Mutational analysis of a minibinder against a nuclear transport factor 2 family protein

The target is a nuclear transport factor 2 family protein from Bacteroidota.

Target sequence: MESKPTQTTINIQLIKKNNCPMKNYIFYIAVFSISIGSVYSQESEFNSQEIFYELRQKDSLVFNLGFNHCDSTQLRMLLSDDLEFYHDQNGILKSKEILIQSIPNLCKMDYKPIRVLIDNSLQVFPLFSNGKIYGAIQTGIHEFYGEEKDKPRYLTSTAKFTHVWIIEGGEWKLKRILSYDHVIPRK

Starting binder sequence: MFSLERFIRELEAIAREFLLAQAAIPGWGAEEEWARVLEESKADIRELYERYARDEGPTGEELEEIRELKEMGLKFLKREHERQIAQKLF

Predicted complex (target, then binder):
């Protein structure tokens, strides 16, 4: 029960408090607290938090939209042209197009696969070169479920992932996908 | 001489061989080979049914029973094929 939300999750709640119009007093404090120097002096901590939030959102776009809802257009926008995908059971894929082309079929089958990120397993580690961010390593654990008509969803596997995100042309692109340690819950 | 038990054992053997054959096909780009194994196994199930219907002398009730088992076997192959596609994607 002590699976505390990450430090970035705690800061998400603080951001929500700043946006909450609870009372007129809050408006007064926000106005007086605006200081260019104060905002910039917090940059390193908020940059780490902002990167975590942004890449958690990107993870959701890849999986909640791309995989779970078969949005191959959304997935294409997130993938690097130099994609490499290392899968512990399916081998190596170096083609962004082959990955994208595999997505629509997931919603045409009688069996529907569903990916669920394990809450609080997500970690993000920024990458720097000459003091400038150029990417991030994102790790976590996720579950895969199967859905069939008129049956409860059932767990089919758990796995670990490591995603390398790189800033290309000012945009975060998923450049390396590592999917490993797939475990079947029953034999 | 018709035997439901023997039909079931032969049907299960086909399903078992299918799972083993699919497990032996690794990697990206194997989708055509997976599809071939699926179609071959489906054909094996259909031939098993036709052979029993033609050569084993089932009653009308026995024939309907193995027809239903054939359909269950075909659905099993399709489901496992689809599960493997999904499981290996991420």
């Amino acid at each position: 029960m002590e699976s505390k939300p990450t430090q970035t999750t705690i800061n998400i709640q603080l951001i929500k408090k700043n946006n909450c119009p609870m009372k007129n007093y809050i408006f007064y404090i926000a106005v007086f607290s605006i200081s260019i120097g104060s905002v910039y002096s917090q940059e390193s901590e908020f940059n780490s938090q902002e990167i975590f939030y942004e890449l958690r959102q990107k993870d959701s776009l890849v999986f909640n939209l791309g995989f779970n809802h078969c949005d191959s257009t959304q997935l294409r926008m997130l993938l690097s042209d130099d994609l490499e995908f290392y899968h512990d059971q399916n081998g190596i894929l170096k083609s962004k197009e082959i990955l994208i082309q595999s997505i629509p079929n997931l919603c045409k089958m009688d069996y529907k696969p569903i990916r669920v990120l394990i809450d609080n397993s997500l970690q993000v580690f920024p990458l720097f070169s000459n003091g400038k961010i150029y990417g991030a390593i994102q790790t976590g654990i996720h579950e895969f479920y199967g859905e069939e008509k008129d049956k409860p969803r059932y767990l089919t596997s758990t796995a670990k992932f490591t995603h390398v995100w790189i800033i290309e042309g000012g945009e975060w692109k998923l450049k390396r996908i590592l999917s490993y340690d797939h475990v079947i819950p029953r034999k | 001489m018709f035997s439901l038990e023997r039909f079931i054992r032969e049907l299960e053997a086909i399903a078992r061989e299918f799972l083993l054959a699919q497990a032996a096909i690794p990697g990206w780009g194997a989708e055509e080979e997976w599809a071939r194994v699926l179609e071959e196994s489906k054909a094996d199930i259909r031939e098993l049914y036709e052979r029993y219907a033609r050569d084993e002398g089932p009653t009308g009730e026995e024939l309907e029973e193995i027809r239903e088992l054939k359909e269950m076997g075909l659905k099993f192959l399709k489901r496992e094929h689809e599960r493997q596609i999904a499981q290996k994607l991420f």

All structures and effects on binding described here are computational predictions, not measurements.

(1) Grafting Glu82Met onto the starting design is predicted to loosen its grip on the target greatly. Glu82, in binder helix 3, rests against target Met109 and Tyr111 and hydrogen bonds to the backbone of Asp110 and Tyr111 in the same target loop. Methionine cannot reproduce these carboxylate bonds, which may explain the loss, although the variant cannot be placed reliably on the target.

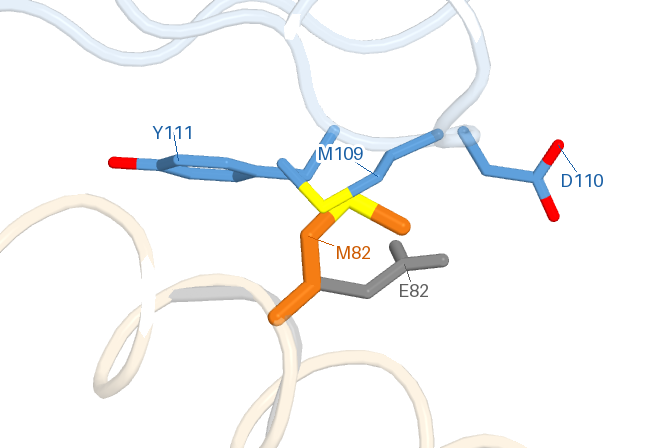
Glu82Met overlaid on the earlier pose, with the old side chain in gray, the new one in orange and target Met109, Asp110 and Tyr111 in blue. Throughout, dashed lines are the polar contacts of just the one model drawn; the text goes by what most predictions agree on, which may be fewer bonds.

(2) The Trp28Ile+Glu82Val variant is predicted to leave the binder less able to bind the target. Trp28, in a binder loop, originally lies against target Phe85, Asn90, Ile92 and Leu93. The mutations remove both its broad ring and the carboxylate at position 82, and the resulting pose is uncertain, so neither can be singled out.

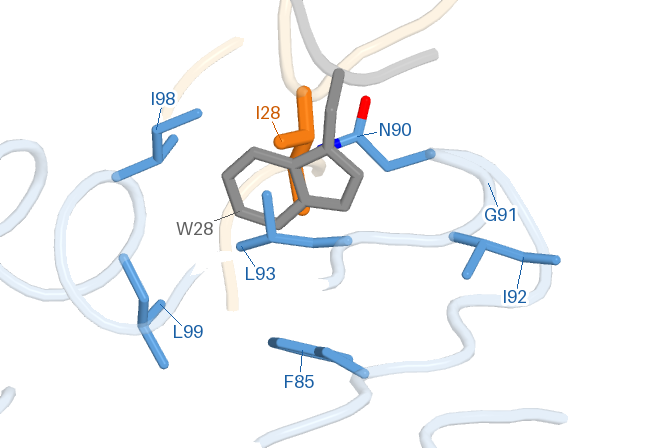
Trp28Ile overlaid on the earlier pose, with target Phe85, Asn90, Ile92 and Leu93.

(3) Applied to the starting binder, Glu82Ala is predicted to be detrimental to binding. No dependable pose emerges. Alanine removes a negative charge close to target Asp110, but any relief from repulsion seems to be outweighed by the loss of glutamate's hydrogen bonds and packing.

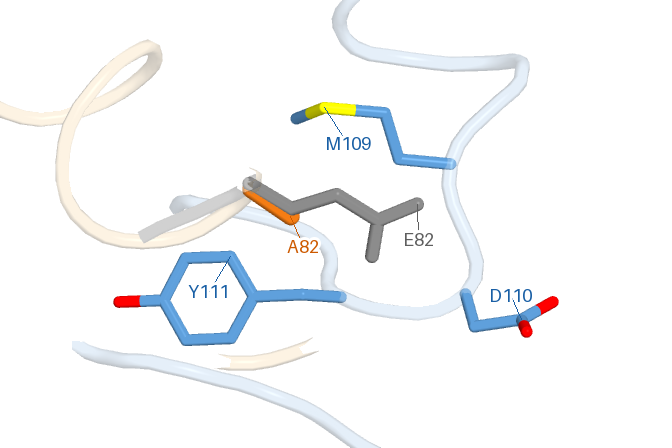
Glu82Ala overlaid on the earlier pose, with target Met109, Asp110 and Tyr111.

(4) Variant Glu82Phe is modelled as a severely compromised binder. An aromatic ring could in principle pack against target Met109 and Tyr111, but it cannot replace glutamate's hydrogen bonds to the loop backbone. Its placement is too uncertain to assign new contacts.

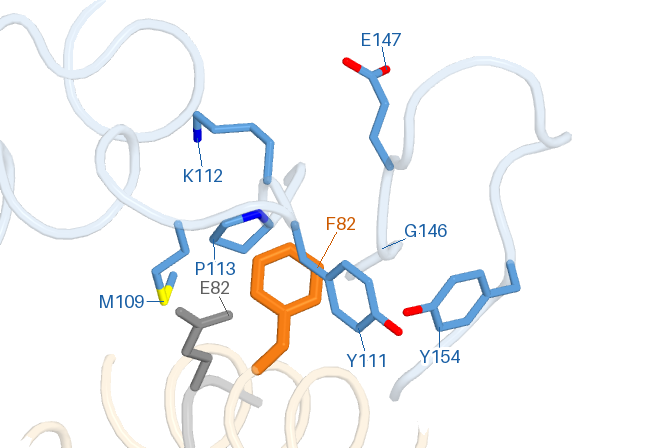
Glu82Phe, with target Met109, Tyr111, Lys112, Pro113 and Tyr154.

(5) Glu82Asp in the binder is expected to lower affinity for the target. Aspartate keeps the charge but is one methylene shorter, which suggests that reach toward the target backbone also matters. There is no trustworthy pose against which to check this.

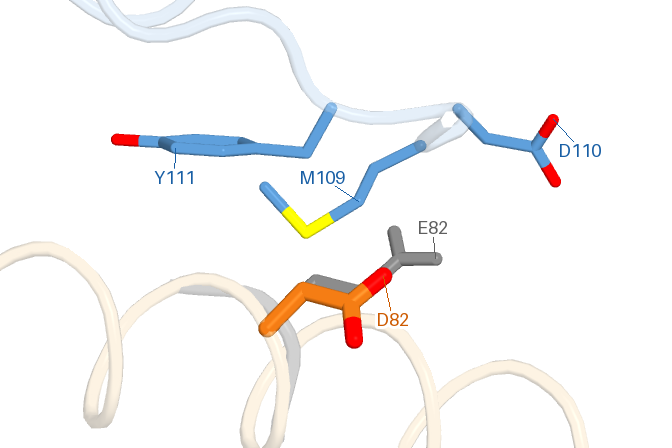
Glu82Asp overlaid on the earlier pose, with target Met109, Asp110 and Tyr111.

(6) Within the binder, the Arg83Phe+Gln87His change does not appreciably alter predicted affinity. Both sites are in helix 3. Phe83 retains the arginine's packing against target Tyr111 and adds target Thr156. Binder residue 87 only grazes target His87 as glutamine, and target His87 and Asn90 as histidine. The added contacts bring no evident net benefit, and the starting design is retained.

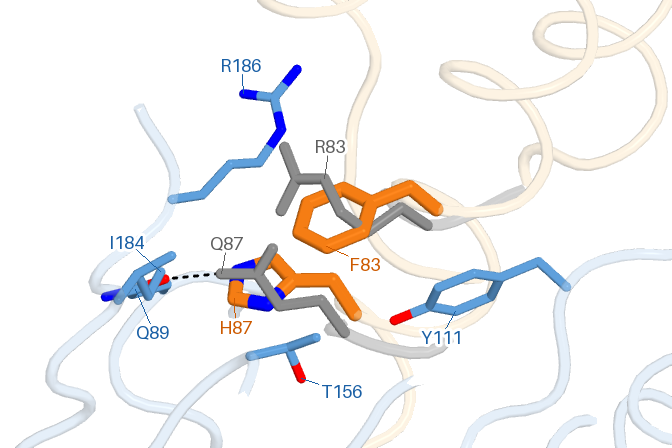
Arg83Phe+Gln87His, with target Gln89, Tyr111, Thr156, Ile184 and Arg186.

(7) Introducing Glu82Pro into the starting design is predicted to weaken its grip sharply. Proline offers no carboxylate to the backbone of target Asp110 and Tyr111, and it may also distort helix 3 because it lacks an amide hydrogen. The variant has no well-defined position on the target.

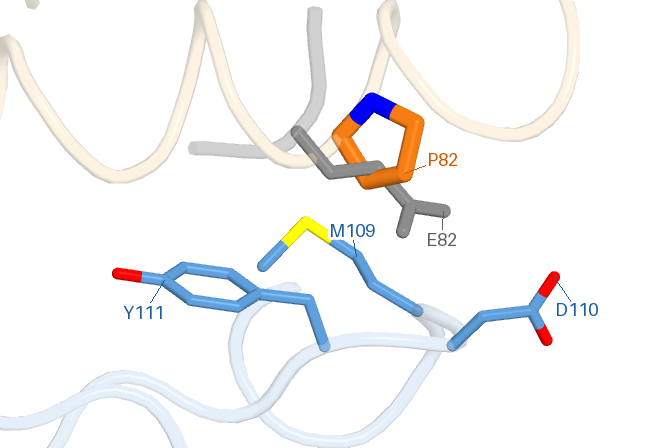
Glu82Pro, with target Met109, Asp110 and Tyr111.

(8) The Phe76Glu+Lys88Arg variant is predicted to be better able to bind the target. In helix 3, residue 76 makes no lasting target contact before or after, while Arg88, like the lysine, lies against target Asn90 and hydrogen bonds to it through the binder backbone. These contacts do not explain the gain or show which mutation is responsible. Both are carried forward in the best design so far.

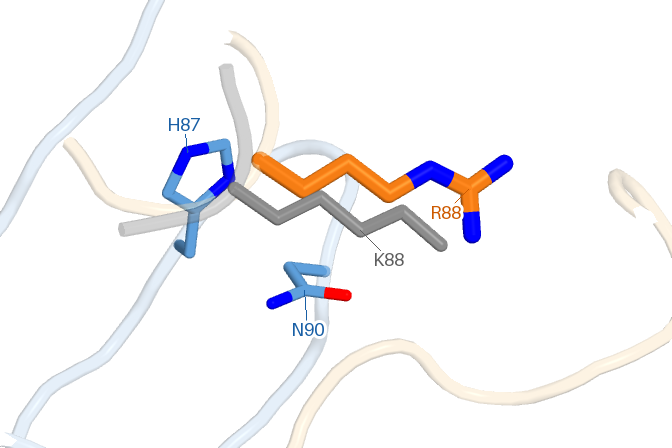
Lys88Arg, with the earlier binder overlaid on the new pose beside target His87 and Asn90.

(9) Applied to the best design so far, Glu12Gln+Trp28Gln is predicted to impair binding. Residue 12, in helix 1, has no stable target contact in either form. In that design, Trp28 contacts target Phe85, His87, Asn90, Leu93 and Leu99 and hydrogen bonds to the target backbone at Asn90 and Gly91. In a shifted pose, Gln28 bonds to the backbone of target Asn90 and Ile92 but packs only against Ile92 and Leu93. Reduced nonpolar packing is a plausible cause, although the two mutations are not separated.

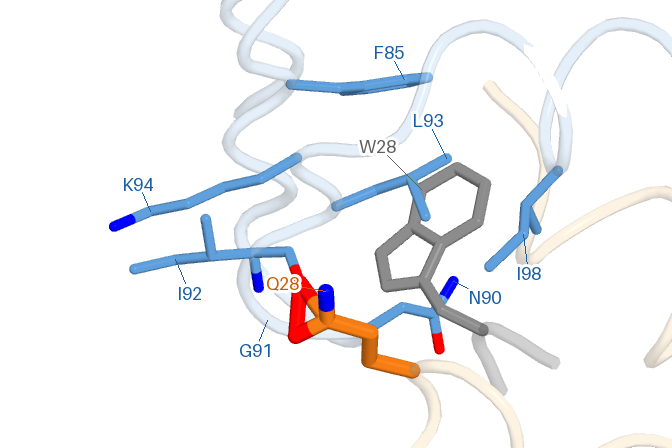
Trp28Gln, with target Phe85, Asn90, Gly91, Ile92 and Leu93.

(10) Variant Glu82Met, now made in the Phe76Glu+Lys88Arg background, is modelled as a much poorer binder. The pose moves, and Met82 lies against target Tyr111, Lys112, Pro113 and Gly146 without glutamate's hydrogen bonds. Target Glu148 exchanges its salt bridge with binder Arg79 for one with Lys78. Binder Trp28 loses its bond to target Gly91, while binder Glu31 gains one to target Ser102. The new contacts apparently cannot make up for the lost anchoring to the loop.

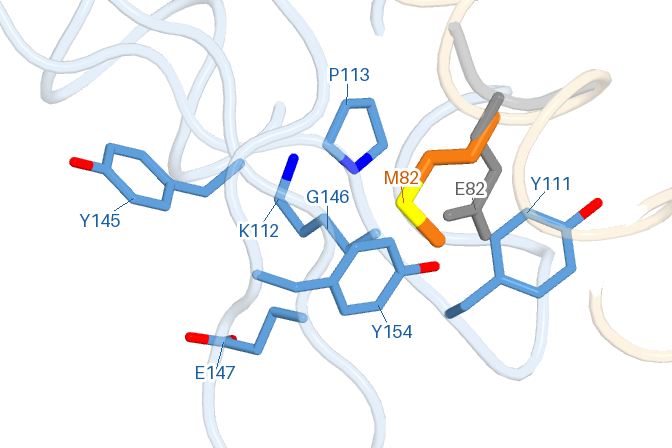
Glu82Met, with the earlier binder overlaid on the new pose beside target Tyr111, Lys112, Pro113 and Gly146.

(11) Arg79Lys in binder helix 3 is expected to lower affinity for the target. Lysine keeps the packing and salt bridge with target Glu148 and remains near the like charge of target Lys151, but loses the hydrogen bond to target Tyr154. The binder shifts, and its Arg88 backbone gains a bond to target His87. Positive charge alone seems insufficient, perhaps because arginine's longer, forked side chain engages two partners more easily.

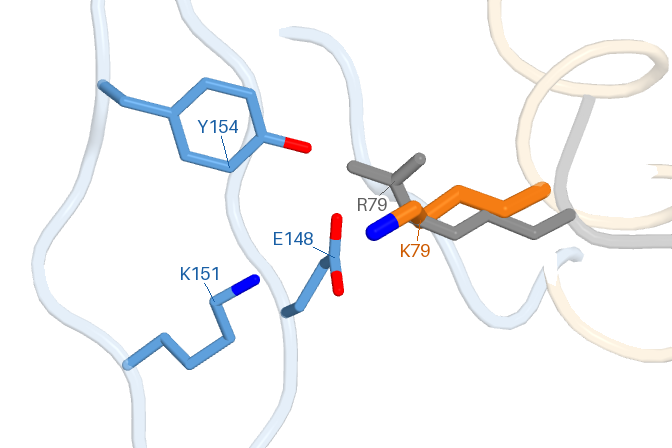
Arg79Lys, with target Glu148, Lys151 and Tyr154.

(12) Within the binder, the Leu77Lys+Phe90Thr change greatly decreases predicted affinity. The terminal Phe90 normally sits among target Phe63, Phe67, Phe85, Leu99 and Phe144, with its backbone bonded to target Ser179 and His182. Threonine is probably too small and polar for this aromatic pocket, and no reliable pose is found. Leu77, in helix 3, has no persistent target contact, but its replacement could contribute by disturbing the binder's fold.

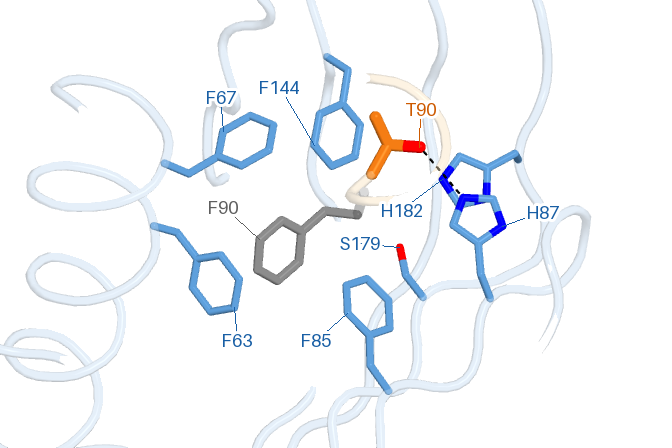
Phe90Thr, with target Phe63, Phe67, Phe85, Phe144, Ser179 and His182.

(13) Grafting Glu82Asp onto the best design so far is predicted to loosen its grip. Asp82 contacts target Met109 and Tyr111 and still bonds to the Asp110 backbone, but its bond to Tyr111 now comes from its own backbone. As the pose adjusts, packing is lost between binder Arg79 and target Glu148, and between binder Arg83 and Ala86 and target Tyr111. New hydrogen bonds, from binder Arg83 to target Tyr111 and from binder Gln87 to target His87 and Gln89, apparently do not compensate for the shorter reach.

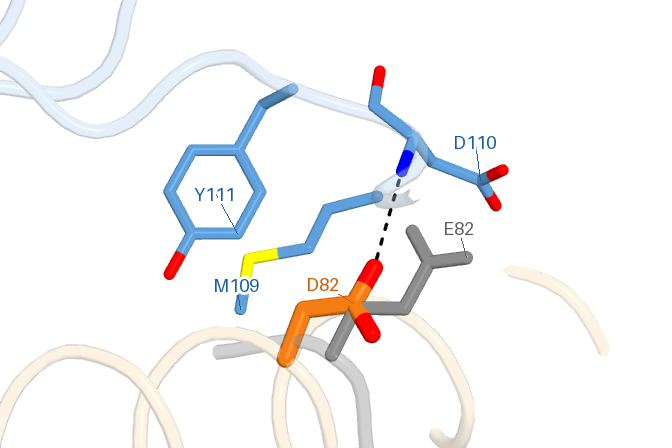
Glu82Asp, with target Met109, Asp110 and Tyr111.

(14) The Glu80Gln variant is expected to leave the binder about as able to bind as before. Neither side chain at this helix 3 position engages the target consistently, so removing the charge plausibly matters little. The mutation is not kept.

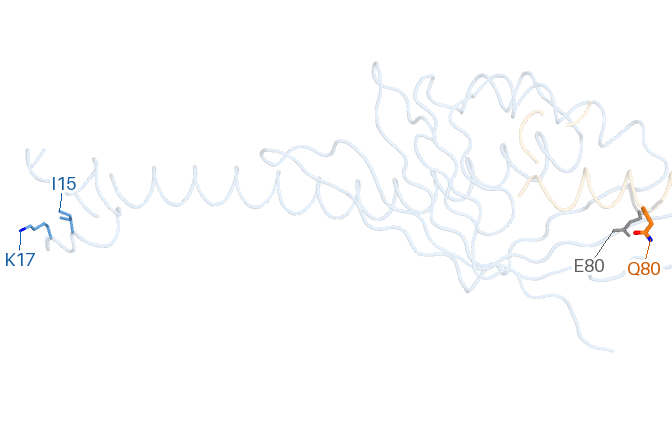
Glu80Gln, with target Ile15 and Lys17.

(15) Applied to the best design so far, Glu82Ser is predicted to be highly detrimental to binding. Serine can form hydrogen bonds, but it is uncharged and probably too short to reach the backbone of target Asp110 and Tyr111 as glutamate does. Its contacts remain unresolved.

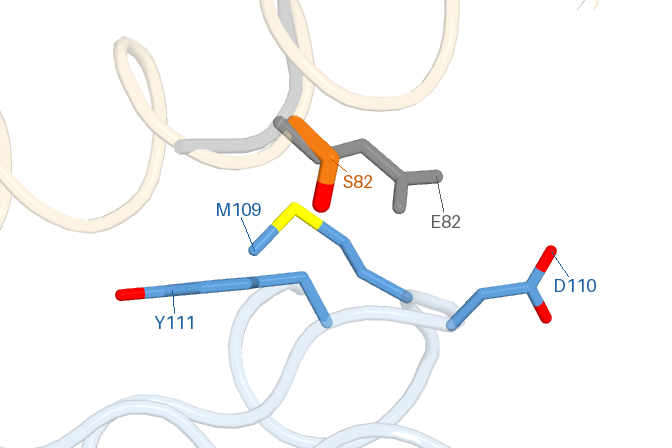
Glu82Ser overlaid on the earlier pose, with target Met109, Asp110 and Tyr111.

(16) Variant Glu12Ala is modelled as a binder roughly equivalent to the best design so far. Neither residue holds a target contact from helix 1. The pose shifts and binder Glu82 gains packing against target Tyr111, without clear benefit, and the mutation is not carried forward.

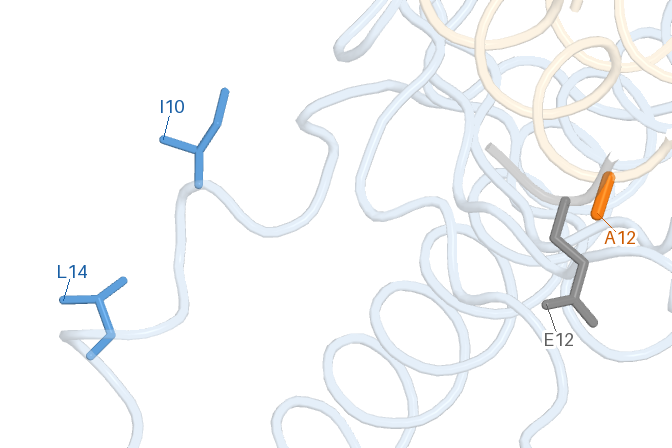
Glu12Ala, with target Ile10 and Leu14.

(17) Gly27Ala in the binder is expected to raise affinity for the target. This loop glycine only brushes target Asn90, whereas alanine packs against it. Neighbouring Trp28 gives up its hydrogen bonds to the backbone of target Asn90 and Gly91 and packs against Gly91 instead. Binder Gln87 gains a hydrogen bond to target Tyr111 and contact with Thr156, while binder Ile85 loses contact with target Met109. The added methyl group may fill a small gap or restrain the loop. The mutation is kept.

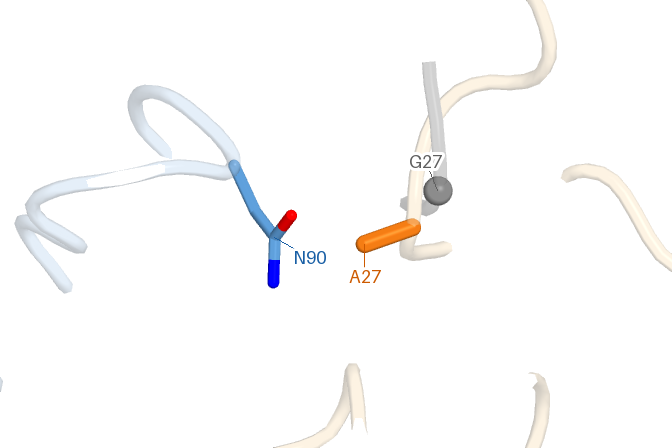
Gly27Ala, with target Asn90.

(18) Within the binder, the Gln87Asn change increases predicted affinity. The shorter amide in helix 3 keeps the hydrogen bond to target Tyr111 and now packs against that tyrosine in place of target Thr156. Binder Ile85 also regains contact with target Met109, suggesting a closer fit of the helix to this target loop. The mutation is kept.

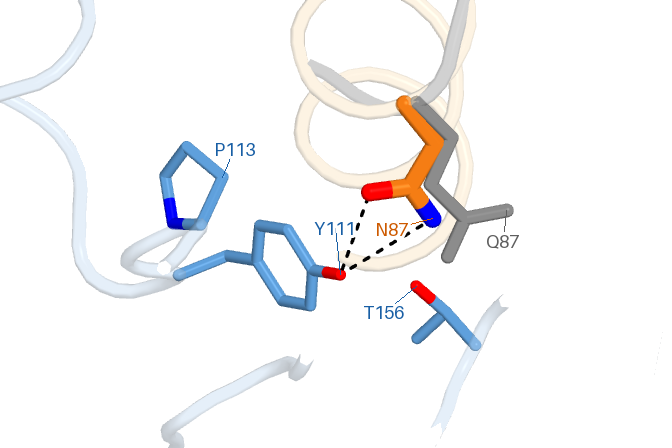
Gln87Asn, with target Tyr111, Pro113 and Thr156.

The best design overall carries Gly27Ala+Phe76Glu+Gln87Asn+Lys88Arg. It is predicted to bind far better than the starting design, and its interface is modelled with confidence.

Final binder sequence: MFSLERFIRELEAIAREFLLAQAAIPAWGAEEEWARVLEESKADIRELYERYARDEGPTGEELEEIRELKEMGLKELKREHERQIANRLF

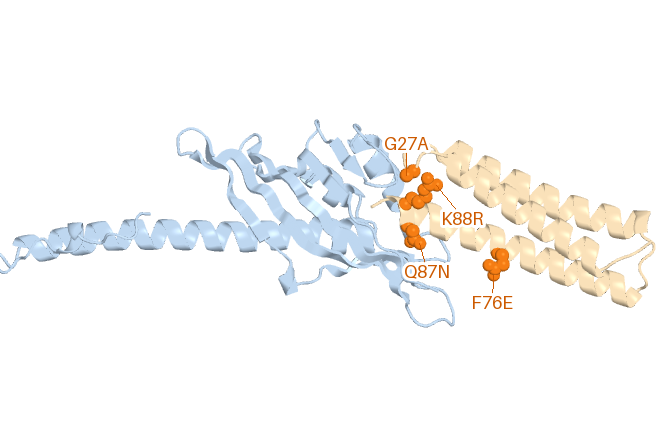
The final complex, with the target in pale blue, the binder in pale orange and side chains that differ from the start as orange spheres.

The predictions favor a binder that combines hydrophobic anchors with closely fitted polar contacts. Binder Phe90 fills the target's phenylalanine-rich pocket, Leu89 covers target Phe67, Ser102 and Leu106, and Trp28 spreads over target Phe85, His87 and the Asn90 to Leu93 loop. Large aromatic side chains appear preferable at binder positions 28 and 90, although each is changed only alongside another mutation. The clearest preference is for glutamate at position 82, whose length and carboxylate seem to suit the backbone of target Asp110 and Tyr111 despite the nearby negative charge.

Around these anchors, the predictions favor arginine over lysine at binder position 79, facing target Glu148, alanine over glycine at 27, against target Asn90, and asparagine over glutamine at 87, against target Tyr111. Binder Glu76 and Arg88 are supported only as a pair, and removing the charge at positions 12 or 80 makes little difference. The changes to avoid, by these predictions, are shrinking the aromatic anchors, exchanging Arg79 for lysine, and replacing Glu82 with a hydrophobic or shorter residue, even aspartate.